# Nanobody substitutions against a DUF2750 domain-containing protein

The surface this nanobody covers on its target, a DUF2750 domain-containing protein from Betaproteobacteria, brings together a helical stretch, several strand residues and the neighbouring loops. It mixes tryptophan, methionine and leucine with polar and charged groups.

Target sequence: MEKSYSLNRQQFQAISALASHQRYRHFIGRVSDWEFVWGLRNEDGWVTASDNSGNLVSPFWPHPDYATACAGSEWAGNSPASIEIHHFLSRWLPGMEKDGMLAAVFPTPTMQGVIVSPRQLQRDIEEELSHLE

Starting nanobody: EVQLVESGGGLVQAGGSLRLSCAASGFTFSSSQMYWYRQAPGKQRVVVASISSSGVTDYSNSVKGRFTISRDNAKNTVYLQMNSLKPEDTAVYYCARLDGRGDYPRFHWGQGTQVTVSS

The two are predicted to dock like this:
């Protein structure tokens, strides 16, 4: 089963250049439609980082190519890994909320992602899913 | 049973140093990513430093250059060397293990050790 939609170079460049709030809406649409979320990980586990306030964040992307583009510098040695959307909603987001972790949605090599609470992210995805058949 | 037991906290004057230790058991320490978190009064628990199983470290901006995380796989112990301490470093410090080899990350927490930095 394909876990990601087709993404060509022109689409990649155009979407990557959007402002953070536009990339957030794109993420919500794509992960709801395709039903996979992408993170970065290696054998030791999933990438996490801290924001400027010291909060632990986990980054997420709608497609593995966007995640791969961020696997340089401080995240070198990590590869994209998929998370099925219902597992994301039922296990990841509740666990992140319990642990005080935030989501960094759709960062790029040059732009920060939108930092949101797991509850807000869950609500936005569930709202989008309720409009699909 | 996963156990993480922190030690080495205490009262210290600003500019001083402390070294925290975390003794770990109940899991394969050498393959685990380990963290130090802290929780200041009235604040959320936040990450301070991390160290991967291969020894790759990361630090929050507030402690870079002052704190050093390290591990001793033979002793199943992770350390936090805290230098140039400031009053804003006052917090309960927690050792944490990220079990990242499953389908999703899961943290296990120690009980914490108090660090108080007086001005």

Every structure and binding effect here, however believable, is computed rather than measured. Numbering runs sequentially along each chain and follows no antibody scheme. Each variant is made from, and compared with, the parent sequence, meaning the best design up to that point.

## S52E and S54Y

Two binder serines in CDR2 give way to an acidic glutamate and a bulky tyrosine. The starting nanobody cannot be placed reliably on the target, so none of its residues has known partners. The predicted effect is negative. The variant's placement is uncertain too, which leaves no contacts to explain the result.

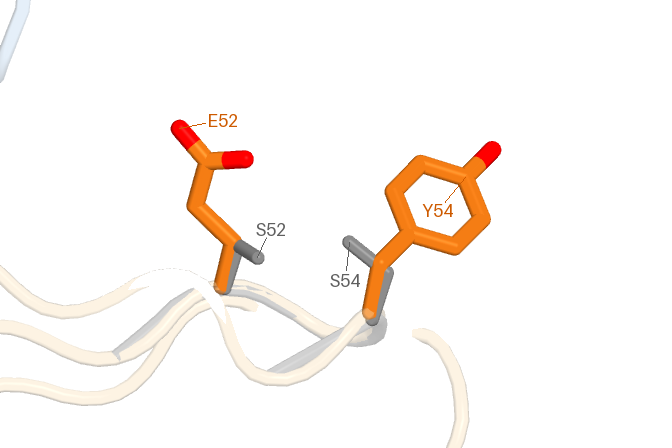
S52E and S54Y, with the old binder laid onto the new pose, old side chains gray and new ones orange; target residues, blue in close-ups, are too distant to draw here. Throughout, dashed lines are the polar contacts of just the one model drawn; only those that persist from model to model count as bonds in the text.

## L98I and R101Y

In the binder's CDR3, Leu98 becomes isoleucine, which branches closer to the backbone, and Arg101 trades its positive charge for an aromatic ring. Computed binding goes down. Either substitution could be responsible, and neither is kept.

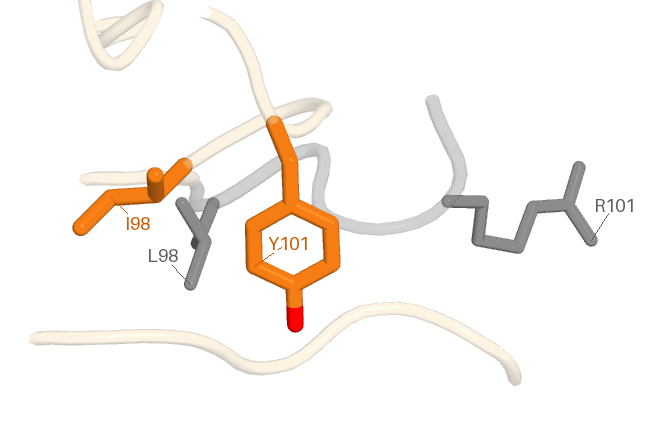
L98I and R101Y, with the old binder laid onto the new pose and no target residue near enough to draw.

## Y104S

Binder Tyr104, in the middle of CDR3, shrinks to serine, keeping a hydroxyl but giving up its ring. This is predicted to be deleterious. The ring may contribute packing or loop shape, but there is no dependable pose in which to check.

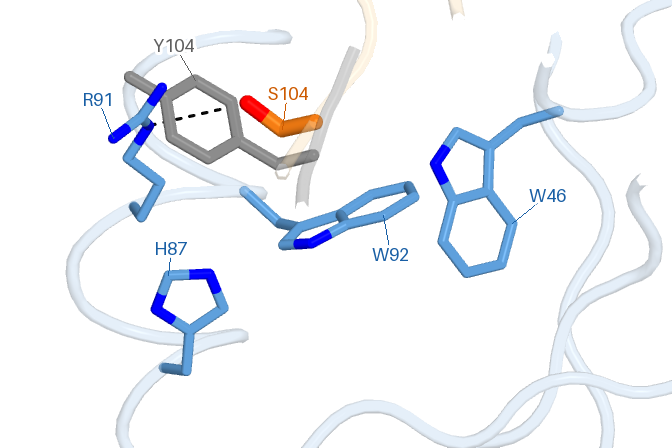
Y104S beside target Trp46, His87, Arg91 and Trp92.

## S53G and P105M

Binder Ser53 in CDR2 loses its side chain, while Pro105 in CDR3 becomes a long, flexible methionine. The pair has a negative predicted effect. Both substitutions free the backbone, which could make the loops costlier to order, though no reliable contacts support that reading.

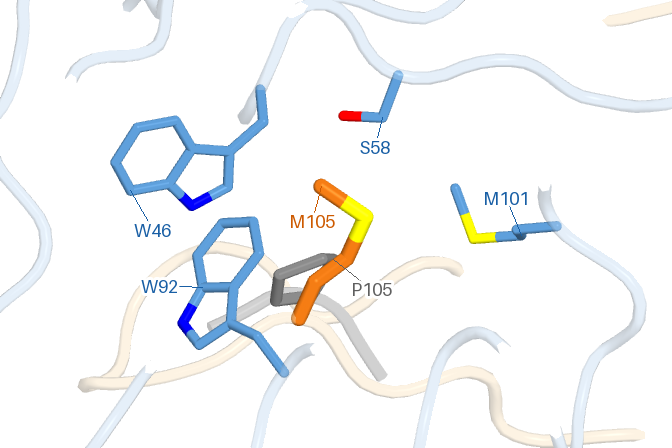
P105M with target Trp46, Ser58, Trp92 and Met101.

## Y104F

This variant keeps the aromatic ring of binder Tyr104 and removes only its hydroxyl. Computed binding falls, and the pose stays unresolved. Taken with Y104S, it suggests that neither a ring nor a hydroxyl alone stands in for tyrosine.

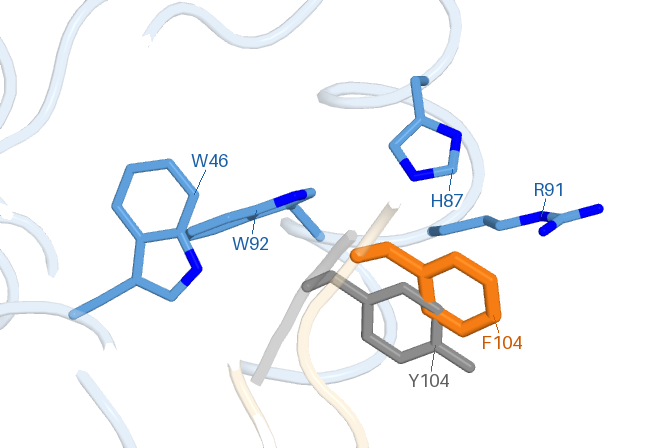
Y104F near target Trp46, His87, Arg91 and Trp92.

## R101E and D103R

Two charges in the binder's CDR3 are reversed, with Arg101 turning acidic and Asp103 basic. The swap is predicted to be deleterious. Net charge is unchanged, so the position or shape of these side chains probably matters, although their partners cannot be assigned.

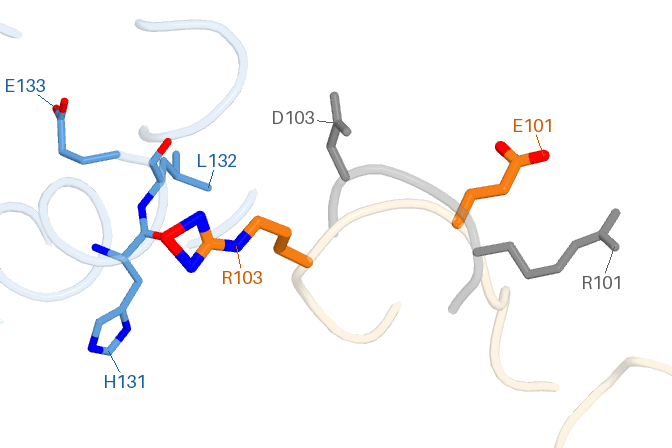
R101E and D103R with target His131, Leu132 and Glu133, the old binder laid onto the new pose.

## S31T

In CDR1, binder Ser31 gains a methyl group and retains its hydroxyl. The substitution is predicted to be neutral, as might be expected of so modest a change in chemistry. No trustworthy pose emerges, and the starting design remains the parent sequence.

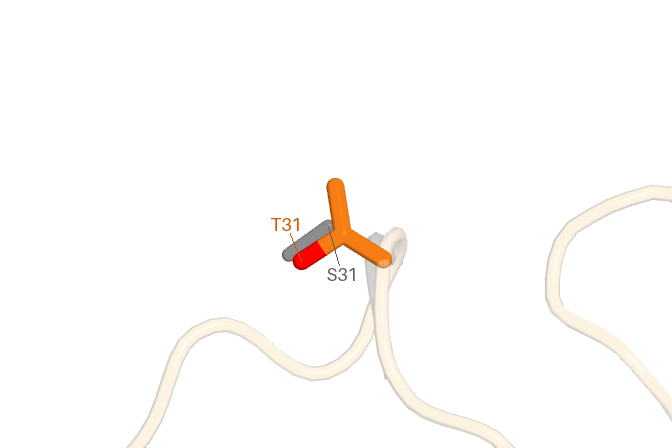
S31T, with no target residue close enough to draw.

## P105W

Tryptophan, the largest side chain, replaces the compact ring of binder Pro105 in CDR3. Computed binding goes down. Methionine here was also part of an unfavorable variant, so proline's small size or rigidity may be useful, but the modelled complex is too uncertain to say which.

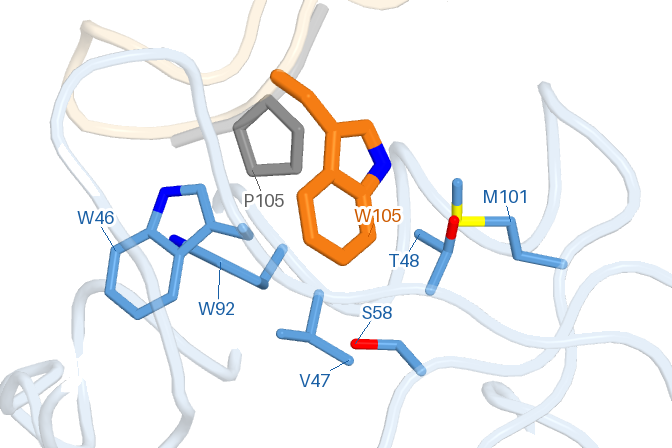
P105W among target Trp46, Val47, Thr48, Ser58, Trp92 and Met101.

## G102Y

Binder Gly102 in CDR3 becomes tyrosine, adding an aromatic side chain and narrowing the backbone angles available. In this parent sequence the predicted effect is negative. With the nanobody's position unsettled, the cause is unclear.

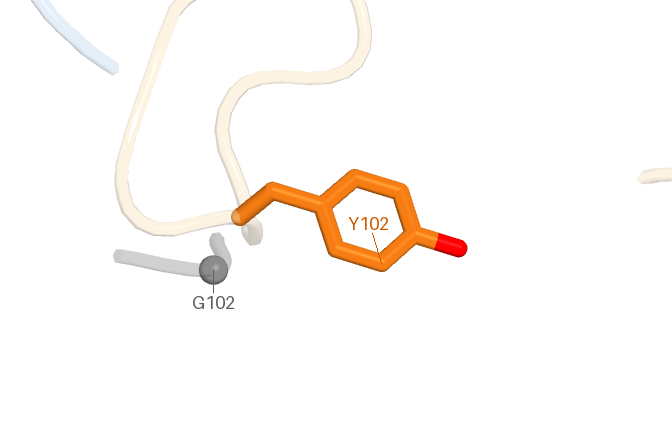
G102Y, with no target residue within drawing distance.

## Y104V

Valine puts a short, branched hydrocarbon in place of binder Tyr104. It is predicted to be deleterious, again without a dependable pose. As with phenylalanine, a nonpolar side chain does not seem to be sufficient at this position.

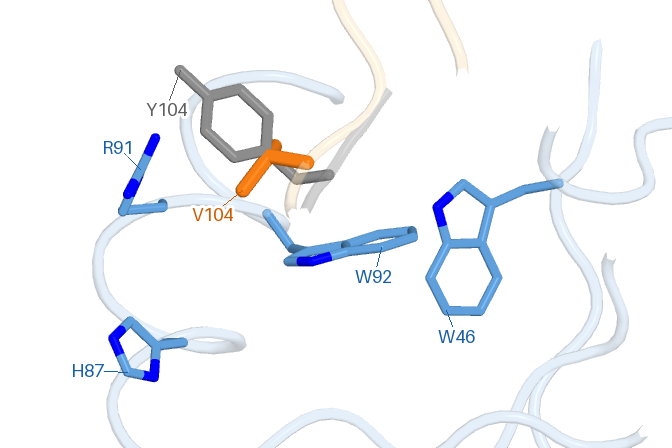
Y104V alongside target Trp46, His87, Arg91 and Trp92.

## D103P and Y104K

Binder Asp103 becomes proline and its neighbour Tyr104 becomes lysine, making CDR3 stiffer and more positive. Computed binding drops. The effects of charge, lost ring and backbone restraint cannot be separated, and no firm contacts help to explain them.

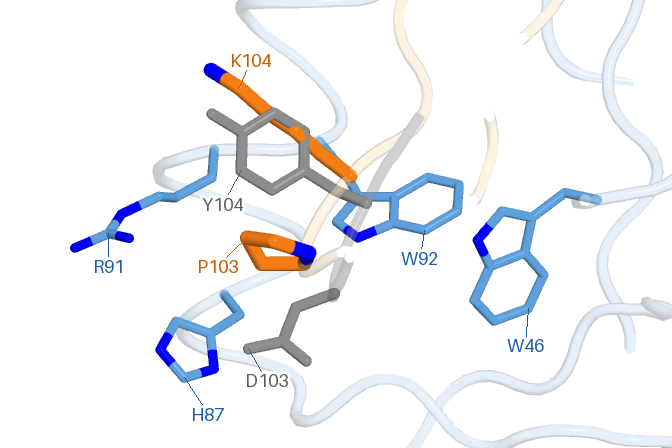
D103P and Y104K with target Trp46, His87, Arg91 and Trp92.

## G100Y and R106D

This variant adds a tyrosine ring at binder Gly100 and reverses the charge of Arg106, both in CDR3. Its predicted effect is negative, for reasons the uncertain pose does not reveal. The parent sequence is still the starting design.

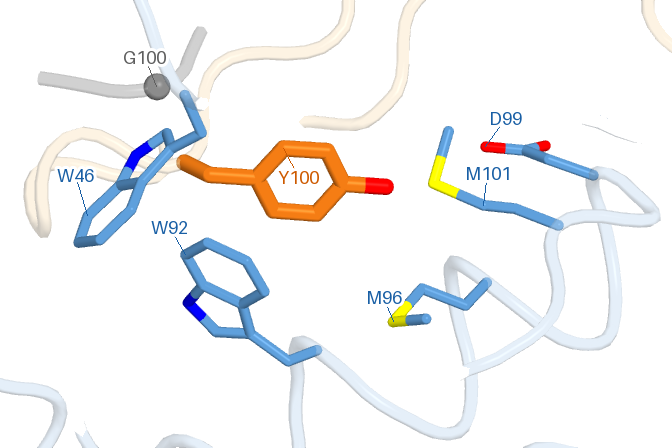
G100Y with target Trp46, Trp92, Met96, Asp99 and Met101, the old binder laid onto the new pose.

## S53K and Y104P

Binder Ser53 in CDR2 becomes lysine, and Tyr104 in CDR3 becomes proline. Neither old residue has assignable contacts. Computed binding goes up sharply, and both substitutions enter the parent sequence.

The nanobody now has a defined pose. Its Lys53 forms a salt bridge with Asp44 in a target loop, and its Pro104 rests against Arg91 and Trp92 in the target's helical stretch. Proline rings sit well against tryptophan, and consecutive prolines at 104 and 105 may hold CDR3 in a suitable shape. Serine, phenylalanine, valine and lysine at 104 offer no such restraint, which would fit their outcomes. Still, the gain belongs to the pair, since neither substitution is tested alone.

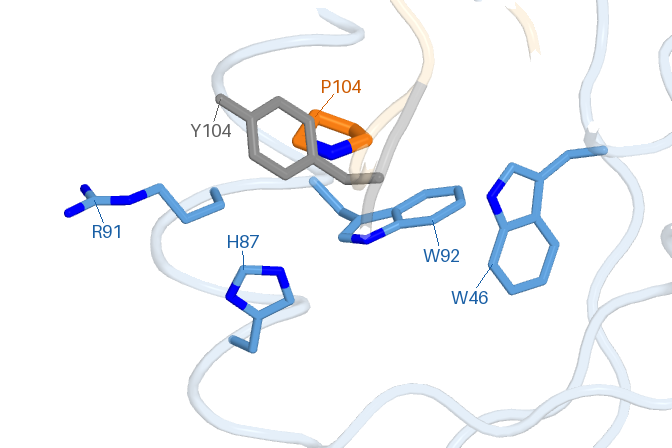
Y104P beside target Trp46, His87, Arg91 and Trp92.

## G100S

Serine replaces binder Gly100, whose backbone hydrogen-bonds to the backbone of target Trp46. The substitution is predicted to be beneficial and is carried forward.

Ser100 keeps that bond and adds one from its hydroxyl to the backbone of target Asp44. Elsewhere, binder Leu98 comes to lie against target Leu56 and binder Arg106 against target Asp99, while binder Asp103 loses a backbone hydrogen bond to target His87. A small polar side chain probably suits this spot because it can fasten CDR3 to the target loop without pushing the two backbones apart.

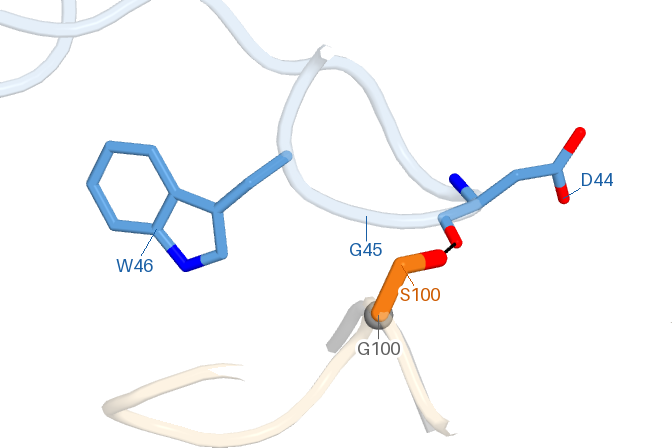
G100S with target Asp44, Gly45 and Trp46.

## D103G

Binder Asp103 hydrogen-bonds to target His87 and Trp92 and also leans on His87. Replacing it with glycine has a strongly negative predicted effect, so the aspartate stays.

Gly103 makes a backbone hydrogen bond to target Trp46, but the old contacts disappear, along with others nearby. Binder Ser100 loses its bond to the backbone of target Asp44, binder Arg101 stops packing against that residue, and binder Gly102 loses its backbone bond to target Trp46. The spread of these losses suggests that Asp103 supports the shape of the loop, which a flexible glycine lets slip.

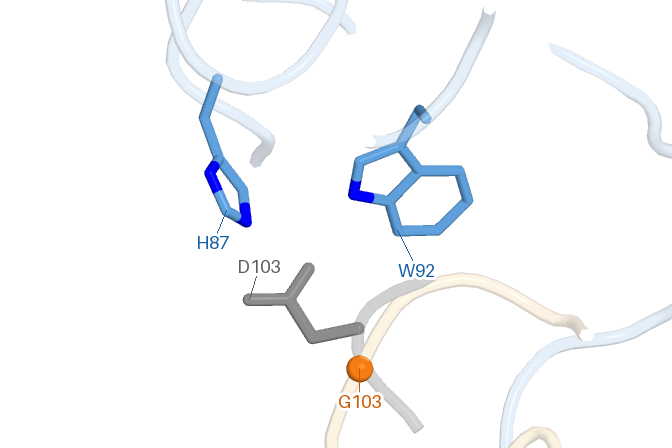
D103G with target His87 and Trp92.

## R101D and F107L

Binder Arg101, which lies against target Asp44 and forms a salt bridge with it, becomes aspartate. Further along CDR3, leucine replaces Phe107, which contacts target Leu56, Asp99 and Met101 and makes a backbone hydrogen bond to that Asp99. Computed binding rises, and this variant becomes the parent sequence.

Binder Asp101 pairs with target Arg41 and sits against target Asp44 and Gly45. Because the target offers both charges here, either an acid or a base can find a partner. Binder Leu107 loses target Met101 but retains phenylalanine's other contacts. The new salt bridge or an easier fit for leucine could account for the gain.

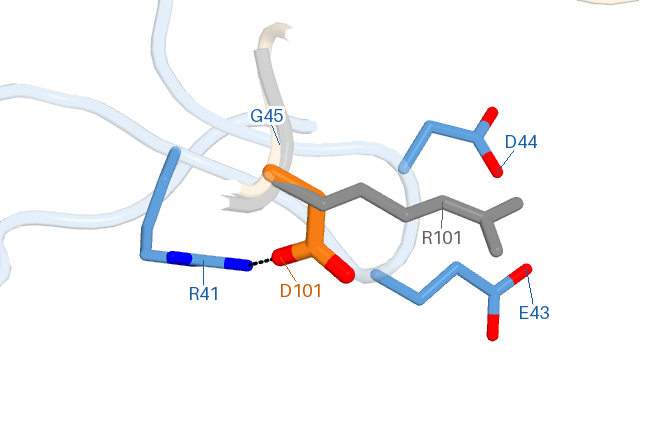
R101D near target Arg41, Glu43, Asp44 and Gly45.

## D101R and G102Y

Binder Asp101, paired with target Arg41 and touching Asp44 and Gly45, returns to arginine. Binder Gly102, whose backbone bonds to target Trp46, becomes tyrosine. The predicted effect is positive, and both substitutions are kept.

The new side chains explain little directly: Arg101 only grazes target Arg41, Asp44 and Gly45, and Tyr102 just brushes target Trp46. Their neighbours change more. Binder Asp103 gives up its contacts with target His87 and its hydrogen bond to Trp92, gaining a salt bridge with target Arg41 and a hydrogen bond to Trp46. Binder Ser100 also settles against target Gly45.

The benefit may come from a rearranged loop in which Asp103 takes over the pairing with target Arg41. G102Y alone is unfavorable in the starting design, so any contribution it makes seems to depend on the surrounding sequence.

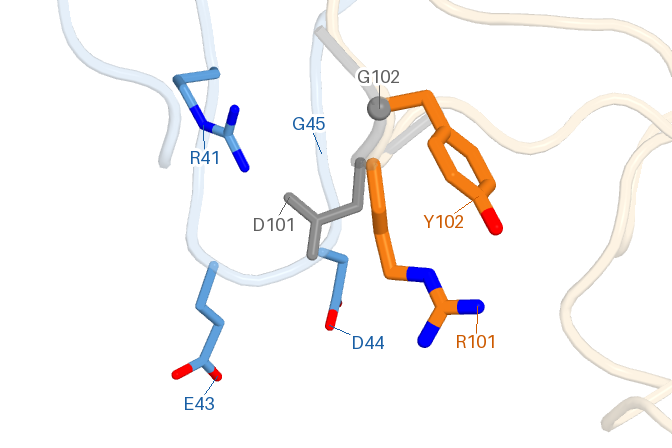
D101R and G102Y with target Arg41, Glu43, Asp44 and Gly45.

## V56I and D103G

Binder Val56 in CDR2, which has no consistent target partner, grows to isoleucine. Glycine replaces binder Asp103, now engaged with target Arg41 and Trp46 and resting on Trp92. The variant is predicted to be deleterious and is not kept.

Ile56 likewise finds no lasting contact, Gly103 hardly reaches target Trp46, and the pose moves. Binder Val47 gains a backbone bond with target Gly54, and binder Lys53 gains packing and a salt bridge with target Asp44. However, binder Val47, Leu98 and Ser100 lose their packing against target Asn55, Leu56 and Gly45, respectively. Given the earlier result for D103G alone, removal of the aspartate is the likelier cause.

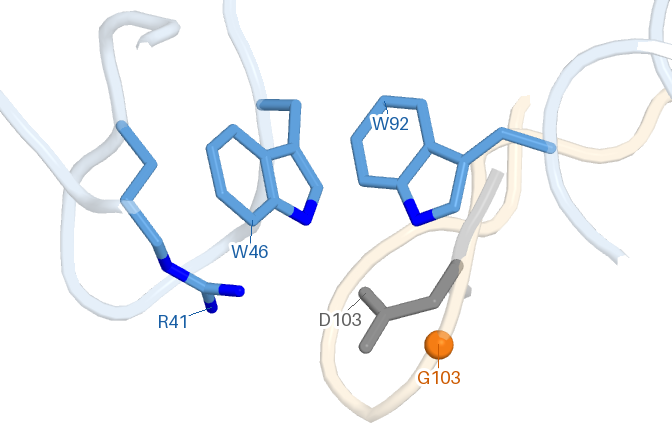
D103G with target Arg41, Trp46 and Trp92.

## What this target wants from a binder

The best design overall is the one produced by D101R and G102Y. It differs from the start by S53K, G100S, G102Y, Y104P and F107L, with far better predicted binding and a confidently modelled interface.

Final nanobody: EVQLVESGGGLVQAGGSLRLSCAASGFTFSSSQMYWYRQAPGKQRVVVASISKSGVTDYSNSVKGRFTISRDNAKNTVYLQMNSLKPEDTAVYYCARLDSRYDPPRLHWGQGTQVTVSS

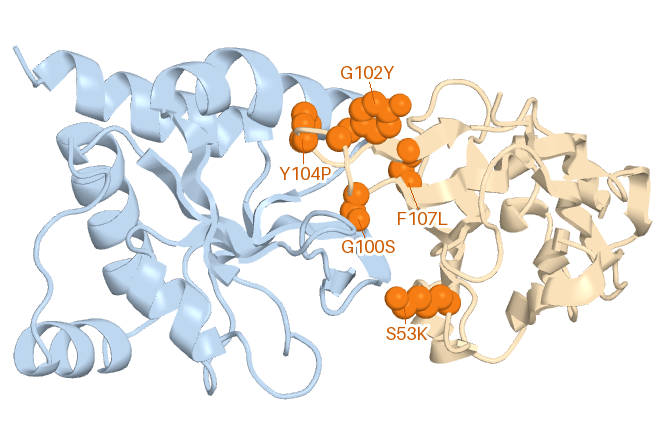
The whole final complex, with the target pale blue, the binder pale orange and the side chains that differ from the start as orange spheres.

The predictions favor an interface carried mainly by CDR3, with compact nonpolar residues over the target's hydrophobic surface. Binder Pro104 covers target Trp92, Gly95 and Met96, while binder Pro105 nestles among target Trp46, Thr48, Trp92 and Met101. Binder Leu98 and Leu107, with Tyr35 from CDR1, gather around target Leu56, and framework Val47 meets target Gly54 and Asn55.

Around that core, they favor short, well-placed polar groups: serine at binder position 100 to bond to the target loop's backbone, and aspartate at 103 to engage target Arg41 and Trp46. Target Asp99 takes hydrogen bonds from the binder's Leu107 backbone and framework Trp109. The case for binder Lys53, Arg101 and Tyr102 is less clear, since none is among the final design's main contacts.

The clearest thing to avoid, by these predictions, is glycine at binder position 103. Bulky replacements for Pro105, and serine, phenylalanine or valine at 104, also look unfavorable, although that evidence comes only from the starting background, where the pose is uncertain.